# Interface mutations in an antibody Fv designed against HigA

The target was killer suppression protein HigA from Shewanella: MEISFSSKELRVICEQQCEADRQLGESVARVLRARLTDLFAVERYDDMPLGNVRIAFIDSEECITIDIKDGVVMCLISGHMNTPRTLAKTIDWAKVSRLKLVYIGTNL

The starting Fv, numbered sequentially along its heavy (H:) and light (L:) chains, was: VH: QVQLQESGAEVMKPGASVKISCKATGYNFILHFIEWVKQRPGHGLEWIGEINPLFNSTYYNEKFKGKATFTADTSSNTAYMQLSSLTSEDSAVYYCARGPFYFDYWGQGTTLTVSS VL: DIELTQSPATLSVTPGDSVSLSCRASQSVNNELHWYQQKSHESPRLLIKYATRLHSGIPSRFSGSGSGTDFTLSINSVETEDFGMYFCQQSYSDTLTFGGGTKLEIK

Predicted starting complex, target first:
């Protein structure tokens, strides 16, 4: 899948080992990179092999929540300009190929 | 066909350095980790550590920090492990393998002999 | 580090026998326990991932069970190609570790 970032801070955490290790610790940061690598490799979010991947609602927005380690999670929303939707007007996640990372943390 | 092709056997003197290569074919190189494993008779298998070519990030078993250094060249789909300050304890077969967590494809192994 | 203790060290069997190999962890690894086969002069080959999941292309006579600290690899009706070394490996901790191995040999 294609992954974008909602902030410069999130991009730096995902792209720079030194900064991720400093903010999350080496152990959590290593698993974050494994989850991101899996996300880049899969065609659909439900093809993720690990992370207890689930759909949740945050501030009335559907998001994908993925477990990392030690209670740390990552949350992603649709990265599409025109998000695919079902007849019930929920997100058609089977047709989503682009995600935006909006959160990494423990406060969910 | 996923394949990991390692460089050939090496005979080295104590105190030297060696660089073992692992060329990946048949998959997208940056979408999997490369793991490094040491095997000696009587000592079994030891995990040395890993590199994630996507992020150019490394993680080492504490026992091998300062001994092993990992790099990756995404233009040639090749991972490298350098072993420094060689001793007879470094004589082993070294594998690269595709990770993370479990190792689904393995190189053929590189035999390193360190002798005076 | 999490120590993995494999038993028995050597298991001598006749083709057609069914066998079980044990791997015991020094602390819980949940389901993050994987099994490999290594034949003489060959690289390891992944058999089972996450305690129970048969890897693609592995014959169904291989199976895995267990969780936490106590894990078993089972081979139903051993074939001549199955003789060799078997290793367990955990990925629960930050430092990945292997068991000492079990040699499966012909009686």
């Amino acid at each position: 899948m294609e992954i974008s970032f909602s902030s410069k801070e999130l991009r730096v955490i995902c792209e720079q080992q030194c900064e991720a290790d400093r903010q999350l610790g080496e152990s959590v940061a290593r698993v974050l990179r494994a989850r991101l690598t899996d996300l880049f490799a899969v065609e659909r979010y439900d093809d993720m092999p690990l992370g207890n991947v689930r759909i949740a609602f945050i501030d009335s927005e559907e998001c994908i929540t993925i477990d990392i380690k030690d209670g740390v999670v990552m949350c992603l929303i649709s990265g599409h300009m025109n998000t695919p939707r079902t007849l019930a007007k929920t997100i058609d996640w089977a047709k989503v190929s682009r995600l935006k990372l909006v959160y990494i943390g423990t406060n969910l | 066909q996923v394949q990991l092709q390692e460089s050939g056997a090496e005979v080295m003197k104590p105190g030297a350095s060696v660089k073992i290569s692992c060329k990946a074919t048949g998959y997208n190189f940056i979408l999997h980790f490369i793991e490094w494993v040491k095997q000696r008779p009587g000592h079994g298998l030891e995990w040395i550590g890993e590199i994630n070519p996507l992020f150019n990030s490394t993680y080492y078993n504490e026992k091998f920090k300062g001994k092993a250094t990992f790099t990756a060249d995404t233009s040639s789909n090749t991972a490298y492990m350098q072993l420094s300050s060689l001793t007879s304890e470094d004589s082993a077969v070294y594998y690269c393998a595709r990770g993370p967590f479990y190792f689904d494809y393995w190189g053929q192994g590189t035999t390193l002999t360190v002798s005076s | 580090d999490i120590e993995l203790t494999q038993s028995p060290a050597t298991l001598s069997v006749t083709p057609g026998d069914s066998v079980s190999l044990s791997c015991r962890a020094s602390q819980s690894v949940n389901n993050e326990l994987h099994w490999y086969q290594q034949k003489s002069h060959e690289s390891p080959r992944l058999l089972i991932k996450y305690a129970t999941r048969l890897h693609s292309g592995i014959p169904s006579r291989f199976s895995g069970s267990g969780s936490g600290t106590d894990f078993t690899l089972s081979i139903n009706s051993v074939e001549t190609e199955d003789f060799g070394m078997y290793f367990c490996q955990q990925s629960y901790s930050d430092t990945l570790t292997f068991g000492g191995g079990t040699k499966l040999e012909i009686k």

All structures and outcomes reported here were predicted by computation, and none was measured experimentally.

## 1. H:Leu31, H:Phe101 and L:Tyr50

Glutamine in place of H:Leu31, arginine in place of H:Phe101 and leucine in place of L:Tyr50 were together predicted to be helpful, and this variant became the parent. H:Gln31 hydrogen-bonded to the backbone of target Phe40. In CDR-H3, H:Arg101 exchanged contact with target Ala34 for a salt bridge to Asp38, although it approached the like-charged Arg35. L:Leu50 still touched target Leu50. No single mutation could be credited.

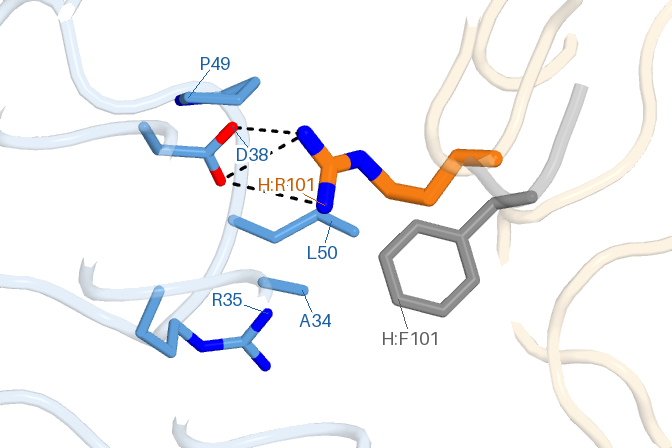
Arginine (orange) in place of H:Phe101 (gray), with target Ala34, Arg35, Asp38 and Leu50 in blue. These views use one predicted model apiece and draw its polar contacts as dashes; only those that persist from model to model count as bonds in the text.

## 2. H:Phe55, H:Asn56 and L:Asp94

Glutamate in place of H:Phe55, with glutamine in place of both H:Asn56 and L:Asp94, was predicted to be very harmful. The complex could not be modelled reliably. Possible causes included removing the ring that lay against target Cys14, Glu15, Arg33 and Leu36, and neutralizing the charge paired with Lys69.

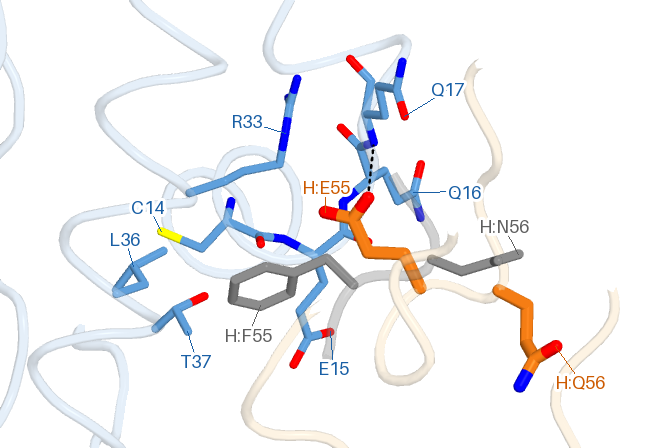
Glutamate and glutamine in place of H:Phe55 and H:Asn56, near target Cys14, Glu15, Gln17 and Arg33.

## 3. H:Arg101

Tyrosine in place of H:Arg101 was predicted to be very helpful and was carried forward. The ring contacted target Ala34, Asp38, Pro49 and Leu50, while hydrogen bonds to Arg35 and Asp38 replaced the salt bridge. A neutral side chain able to donate and accept hydrogen bonds probably suited these opposite charges, engaging both without repelling Arg35.

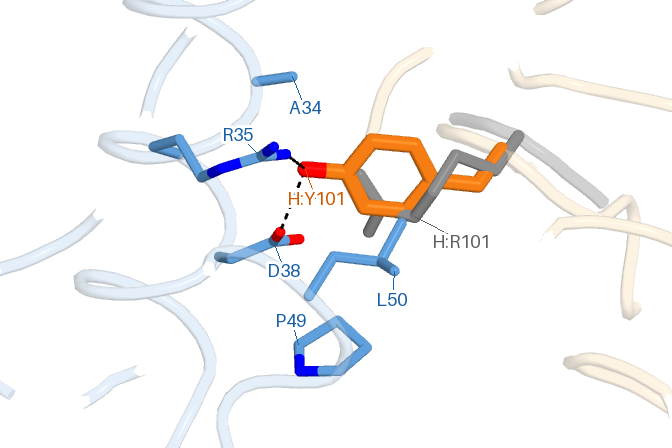
Tyrosine in place of H:Arg101, with target Ala34, Arg35, Asp38, Pro49 and Leu50.

## 4. H:Ser57, H:Tyr102 and L:Asn31

The variant with tyrosine in place of H:Ser57, tryptophan in place of H:Tyr102 and methionine in place of L:Asn31 carried a combination predicted to be harmful. H:Tyr57 lacked the serine's hydrogen bond to target Arg33, and nearby H:Phe55 lost Cys14 while gaining Phe40. Closer contact between H:Trp102 and target Pro49 apparently did not compensate, and L:Met31 made no lasting contact.

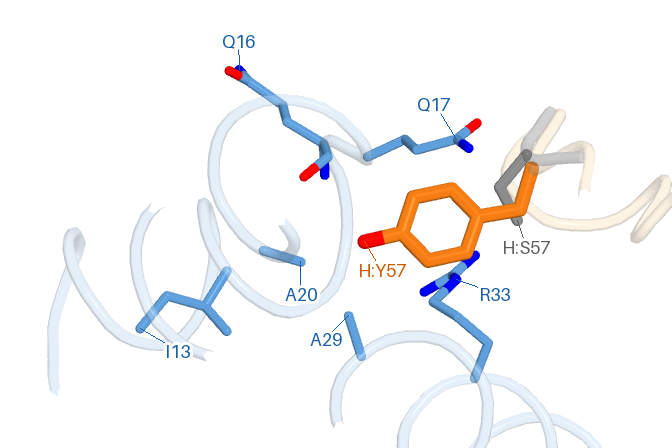
Tyrosine in place of H:Ser57, near target Gln17 and Arg33.

## 5. H:Gln31, H:Pro100 and L:Asp94

Isoleucine in place of both H:Gln31 and H:Pro100, with glutamate in place of L:Asp94, was predicted to be strongly harmful. H:Ile100 reached target Thr37, but the hydrogen bonds to Phe40 and Ser27 and the salt bridge to Lys69 disappeared. Removing proline may also have loosened CDR-H3.

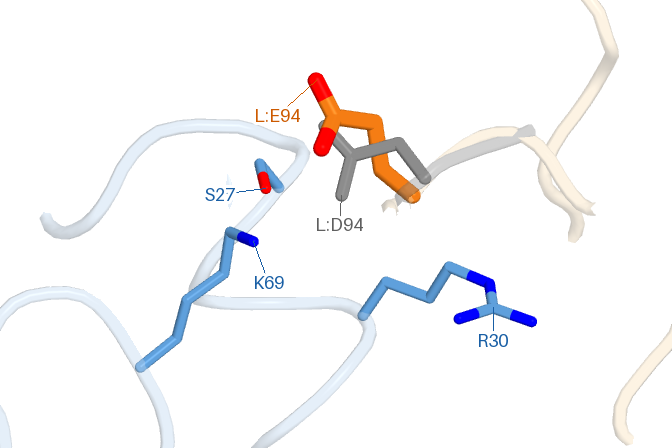
Glutamate in place of L:Asp94, with target Ser27, Arg30 and Lys69.

## 6. H:Asn52

Leucine in place of H:Asn52, in CDR-H2, was predicted to be helpful and gave the next parent. A hydrogen bond to target Thr37 gave way to packing against Thr37 and Arg33, whose nonpolar portions plausibly suited leucine. The gain came even though H:Gln31 lost its hydrogen bond to target Phe40 and H:Phe55 lost contact with Leu36.

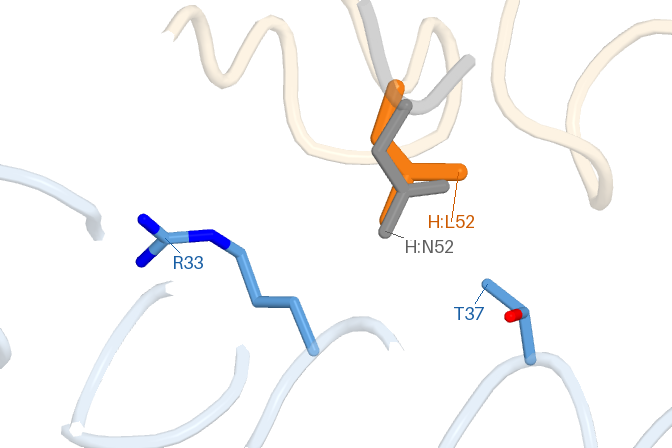
Leucine in place of H:Asn52, with target Arg33 and Thr37.

## 7. H:Ser57

Leucine in place of H:Ser57 was predicted to be markedly harmful. It touched target Gln17 and Arg33 as serine had, but H:Leu52 lost Arg33 and H:Phe55 lost Cys14. The bulkier side chain may have displaced its CDR-H2 neighbors.

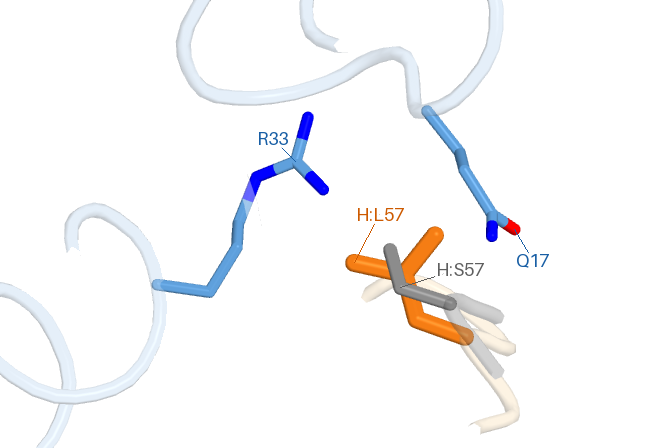
Leucine in place of H:Ser57, with target Gln17 and Arg33.

## 8. L:Ser93

With aspartate in place of L:Ser93, the change was predicted to be harmless, though without benefit, and the parent was kept. This CDR-L3 residue hydrogen-bonded to target Arg30 through its backbone in both cases, which may explain why the side chain mattered little.

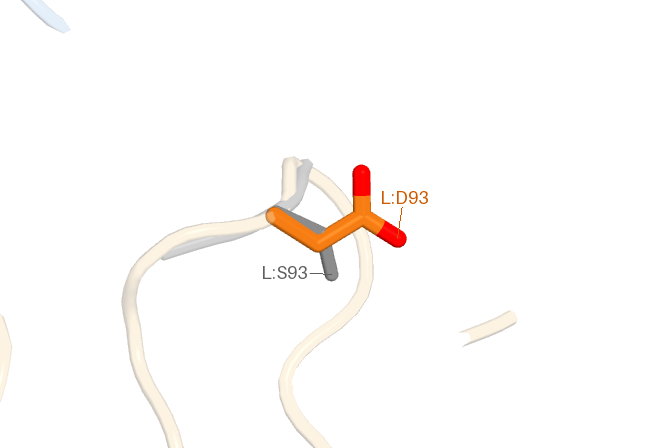
Aspartate in place of L:Ser93, with no target residue near enough to show.

## 9. H:Gln31, H:Ser57 and H:Tyr101

Leucine in place of H:Gln31, threonine in place of H:Ser57 and phenylalanine in place of H:Tyr101 were jointly predicted to be very harmful. H:Leu31 added contact with target Ala41, and H:Thr57 kept the serine's partners. H:Phe101, however, could not hydrogen-bond to target Arg35 or Asp38, and H:Phe33 and H:Pro100 also lost contacts along that helix.

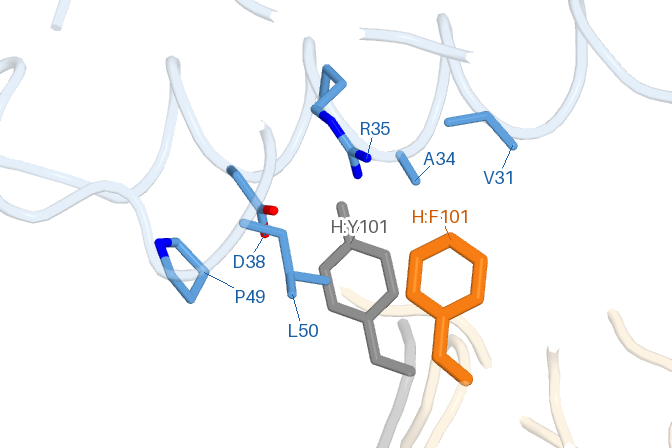
Phenylalanine in place of H:Tyr101, with target Val31, Ala34, Arg35, Asp38 and Leu50.

## 10. H:Gln31, H:Ile34 and L:Leu50

Combining leucine in place of H:Gln31, methionine in place of H:Ile34 and tyrosine in place of L:Leu50 was predicted to be harmful. H:Leu31 only grazed target Phe40, H:Met34 stayed off the interface, and L:Tyr50 retained target Pro49 and Leu50. H:Pro100 lost contact with target Ala34, but these small shifts offered no clear explanation.

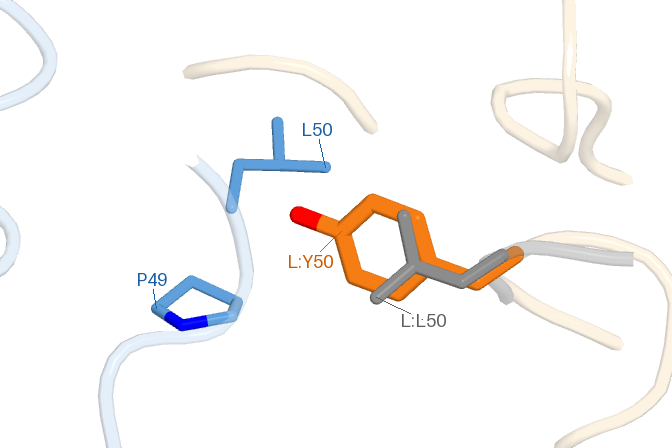
Tyrosine in place of L:Leu50, with target Pro49 and Leu50.

## 11. H:Gln31

On its own, leucine in place of H:Gln31 was predicted to be harmless, and the parent stood. Contact with target Phe40 weakened, and H:Leu52 lost Arg33. This tolerance suggested that the setbacks in variants 9 and 10 involved their other mutations.

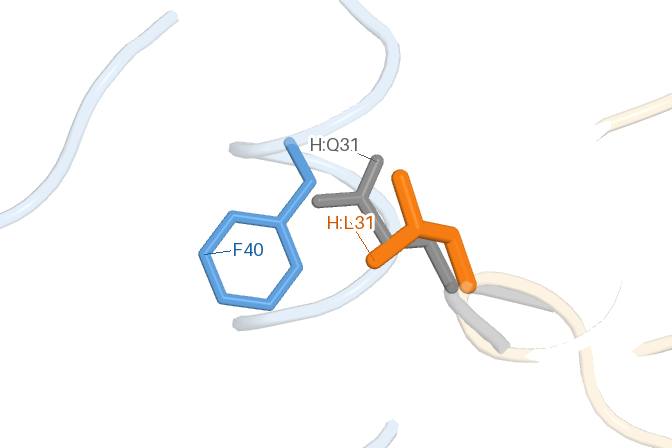
Leucine in place of H:Gln31, beside target Phe40.

## 12. H:Leu52

Phenylalanine in place of H:Leu52 was predicted to be harmful. The ring kept target Arg33 and reached Phe40, but lost Thr37, which H:Pro100 now touched. A large, flat side chain may have fitted this part of the helix less well than leucine.

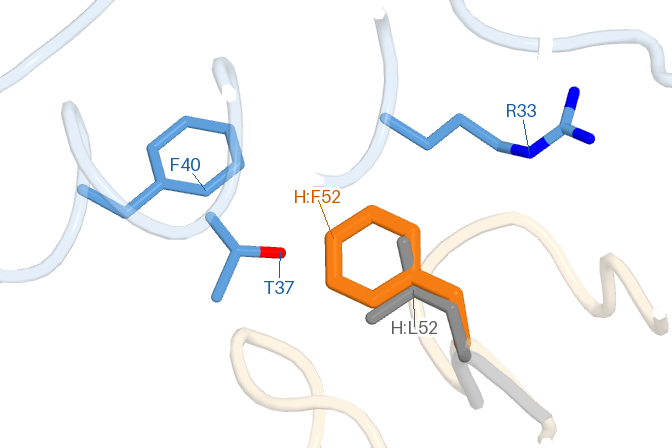
Phenylalanine in place of H:Leu52, with target Arg33, Thr37 and Phe40.

## 13. H:Tyr101

Placing asparagine at the site of H:Tyr101 was predicted to be harmful. Only the contact with target Leu50 survived. Although polar, asparagine was probably too short to cover Ala34 or to reach Arg35 and Asp38.

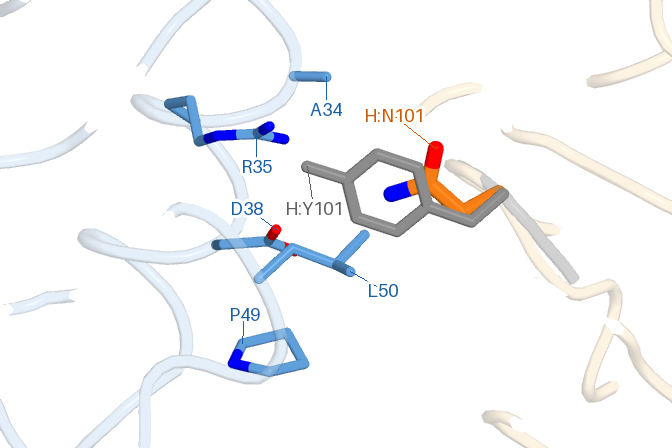
Asparagine in place of H:Tyr101, with target Ala34, Arg35, Asp38 and Leu50.

## 14. L:Asp94

Glutamate in place of L:Asp94 was predicted to be harmless and was not retained. It still touched target Ser27 but lost the hydrogen bond there and the salt bridges to Arg30 and Lys69. New contacts may have compensated: H:Trp47 and H:Glu50 rested against target Arg30, and H:Lys65 paired with Glu26. Although the parent differed, this pointed toward the heavy-chain mutations as the problem in variant 5.

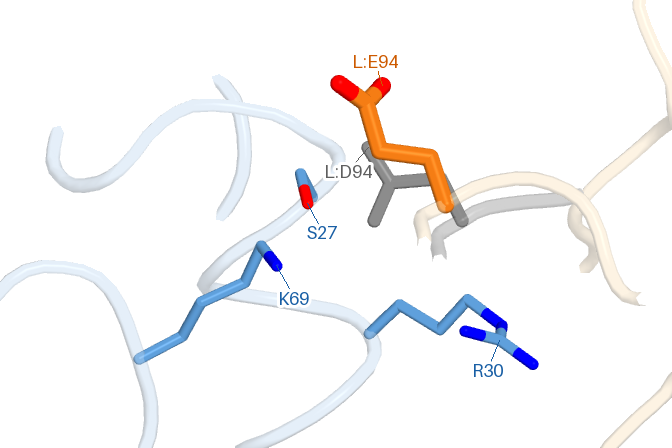
Glutamate in place of L:Asp94, near target Ser27, Arg30 and Lys69.

## 15. H:Tyr101

Tested alone, phenylalanine in place of H:Tyr101 was predicted to be harmful. The ring still met target Ala34 and Leu50, but the hydrogen bonds to Arg35 and Asp38 were gone. Because only the hydroxyl had been removed, that group appeared important to tyrosine's advantage. The decline was smaller than in variant 9, suggesting that the accompanying mutations had contributed there.

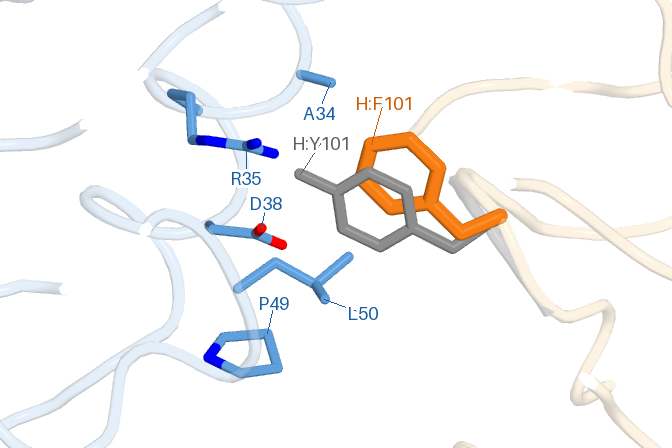
Phenylalanine in place of H:Tyr101, with target Ala34, Arg35, Asp38 and Leu50.

## 16. H:Leu52

Tyrosine in place of H:Leu52 was predicted to be harmful, although it kept target Arg33 and Thr37 and added a hydrogen bond to Thr37. The contacts did not explain the decline. Leucine had now outperformed asparagine and both aromatic residues, suggesting that a moderate aliphatic shape mattered more here than hydrogen bonding.

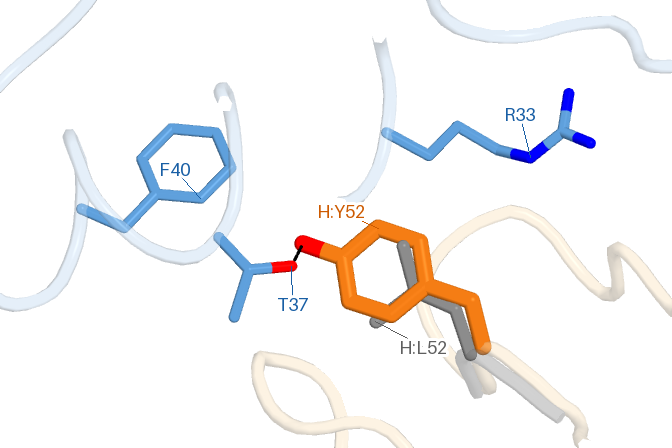
Tyrosine in place of H:Leu52, with target Arg33, Thr37 and Phe40.

## 17. H:Leu54

The variant with tyrosine in place of H:Leu54 bore a mutation predicted to be harmful. Both side chains lay against target Phe40, and neighboring H:Phe55 even gained Leu36 and Phe40. Nothing in the contacts accounted for this result.

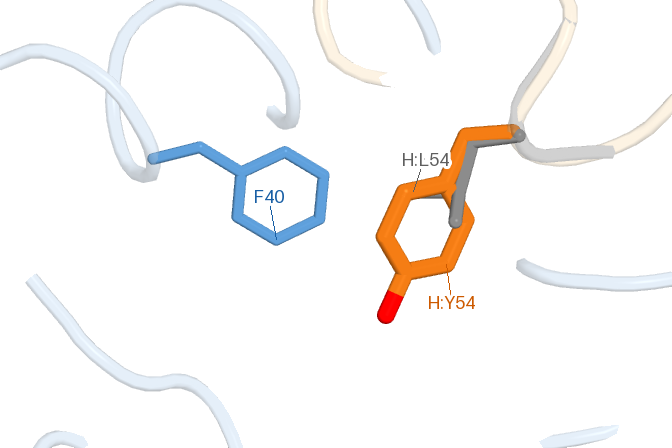
Tyrosine in place of H:Leu54, beside target Phe40.

## 18. L:Arg53

Leucine in place of L:Arg53 was predicted to be harmless, leaving the parent unchanged. The arginine had only brushed target Pro49, and leucine made no persistent contact, consistent with a peripheral role for this CDR-L2 position.

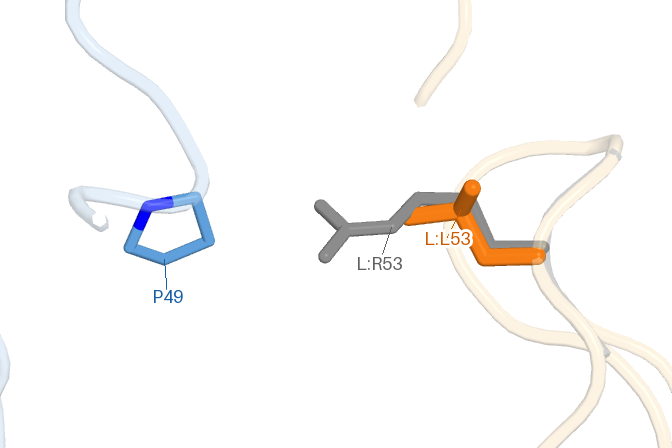
Leucine in place of L:Arg53, near target Pro49.

## Final design and target preferences

Variant 6 was the best overall, predicted to be far better than the start and modelled with a confident interface. It carried the new residues H:Gln31, H:Leu52, H:Tyr101 and L:Leu50.

Its sequence was: VH: QVQLQESGAEVMKPGASVKISCKATGYNFIQHFIEWVKQRPGHGLEWIGEILPLFNSTYYNEKFKGKATFTADTSSNTAYMQLSSLTSEDSAVYYCARGPYYFDYWGQGTTLTVSS VL: DIELTQSPATLSVTPGDSVSLSCRASQSVNNELHWYQQKSHESPRLLIKLATRLHSGIPSRFSGSGSGTDFTLSINSVETEDFGMYFCQQSYSDTLTFGGGTKLEIK

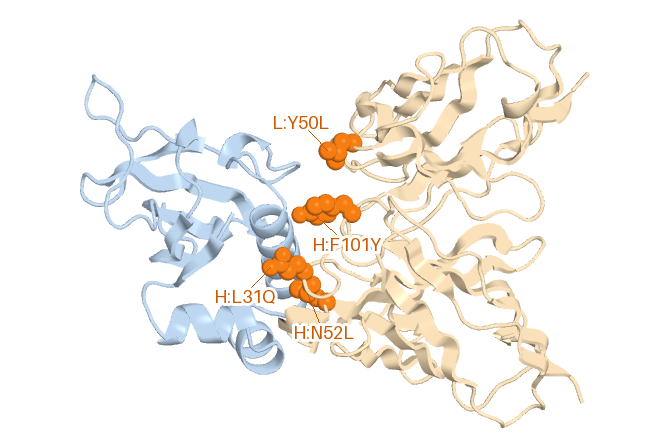
The final complex, with the target pale blue, the binder pale orange and the changed side chains as orange spheres.

The predictions favored a binder that covered the target helix around Arg30 to Phe40, chiefly with CDR-H2 and CDR-H3. The clearest preference was for tyrosine at H:101, combining a ring against target Ala34 and Leu50 with hydrogen bonds to Arg35 and Asp38. Leucine was favored at H:52, against target Arg33 and Thr37, and at H:54, against Phe40. A small serine was preferred at H:57, beside target Gln17 and Arg33.

H:Phe33, H:Phe55 and H:Tyr59 supplied further aromatic packing, and H:Glu50 and L:Asp94 paired with target Arg30, although none was shown individually to be essential. H:31, L:53, L:93 and L:94 each tolerated a mutation made alone. The predictions argued against arginine, asparagine or phenylalanine at H:101, aromatic rings at H:52 or H:54, and added bulk at H:57, even where the larger residue preserved or added contacts.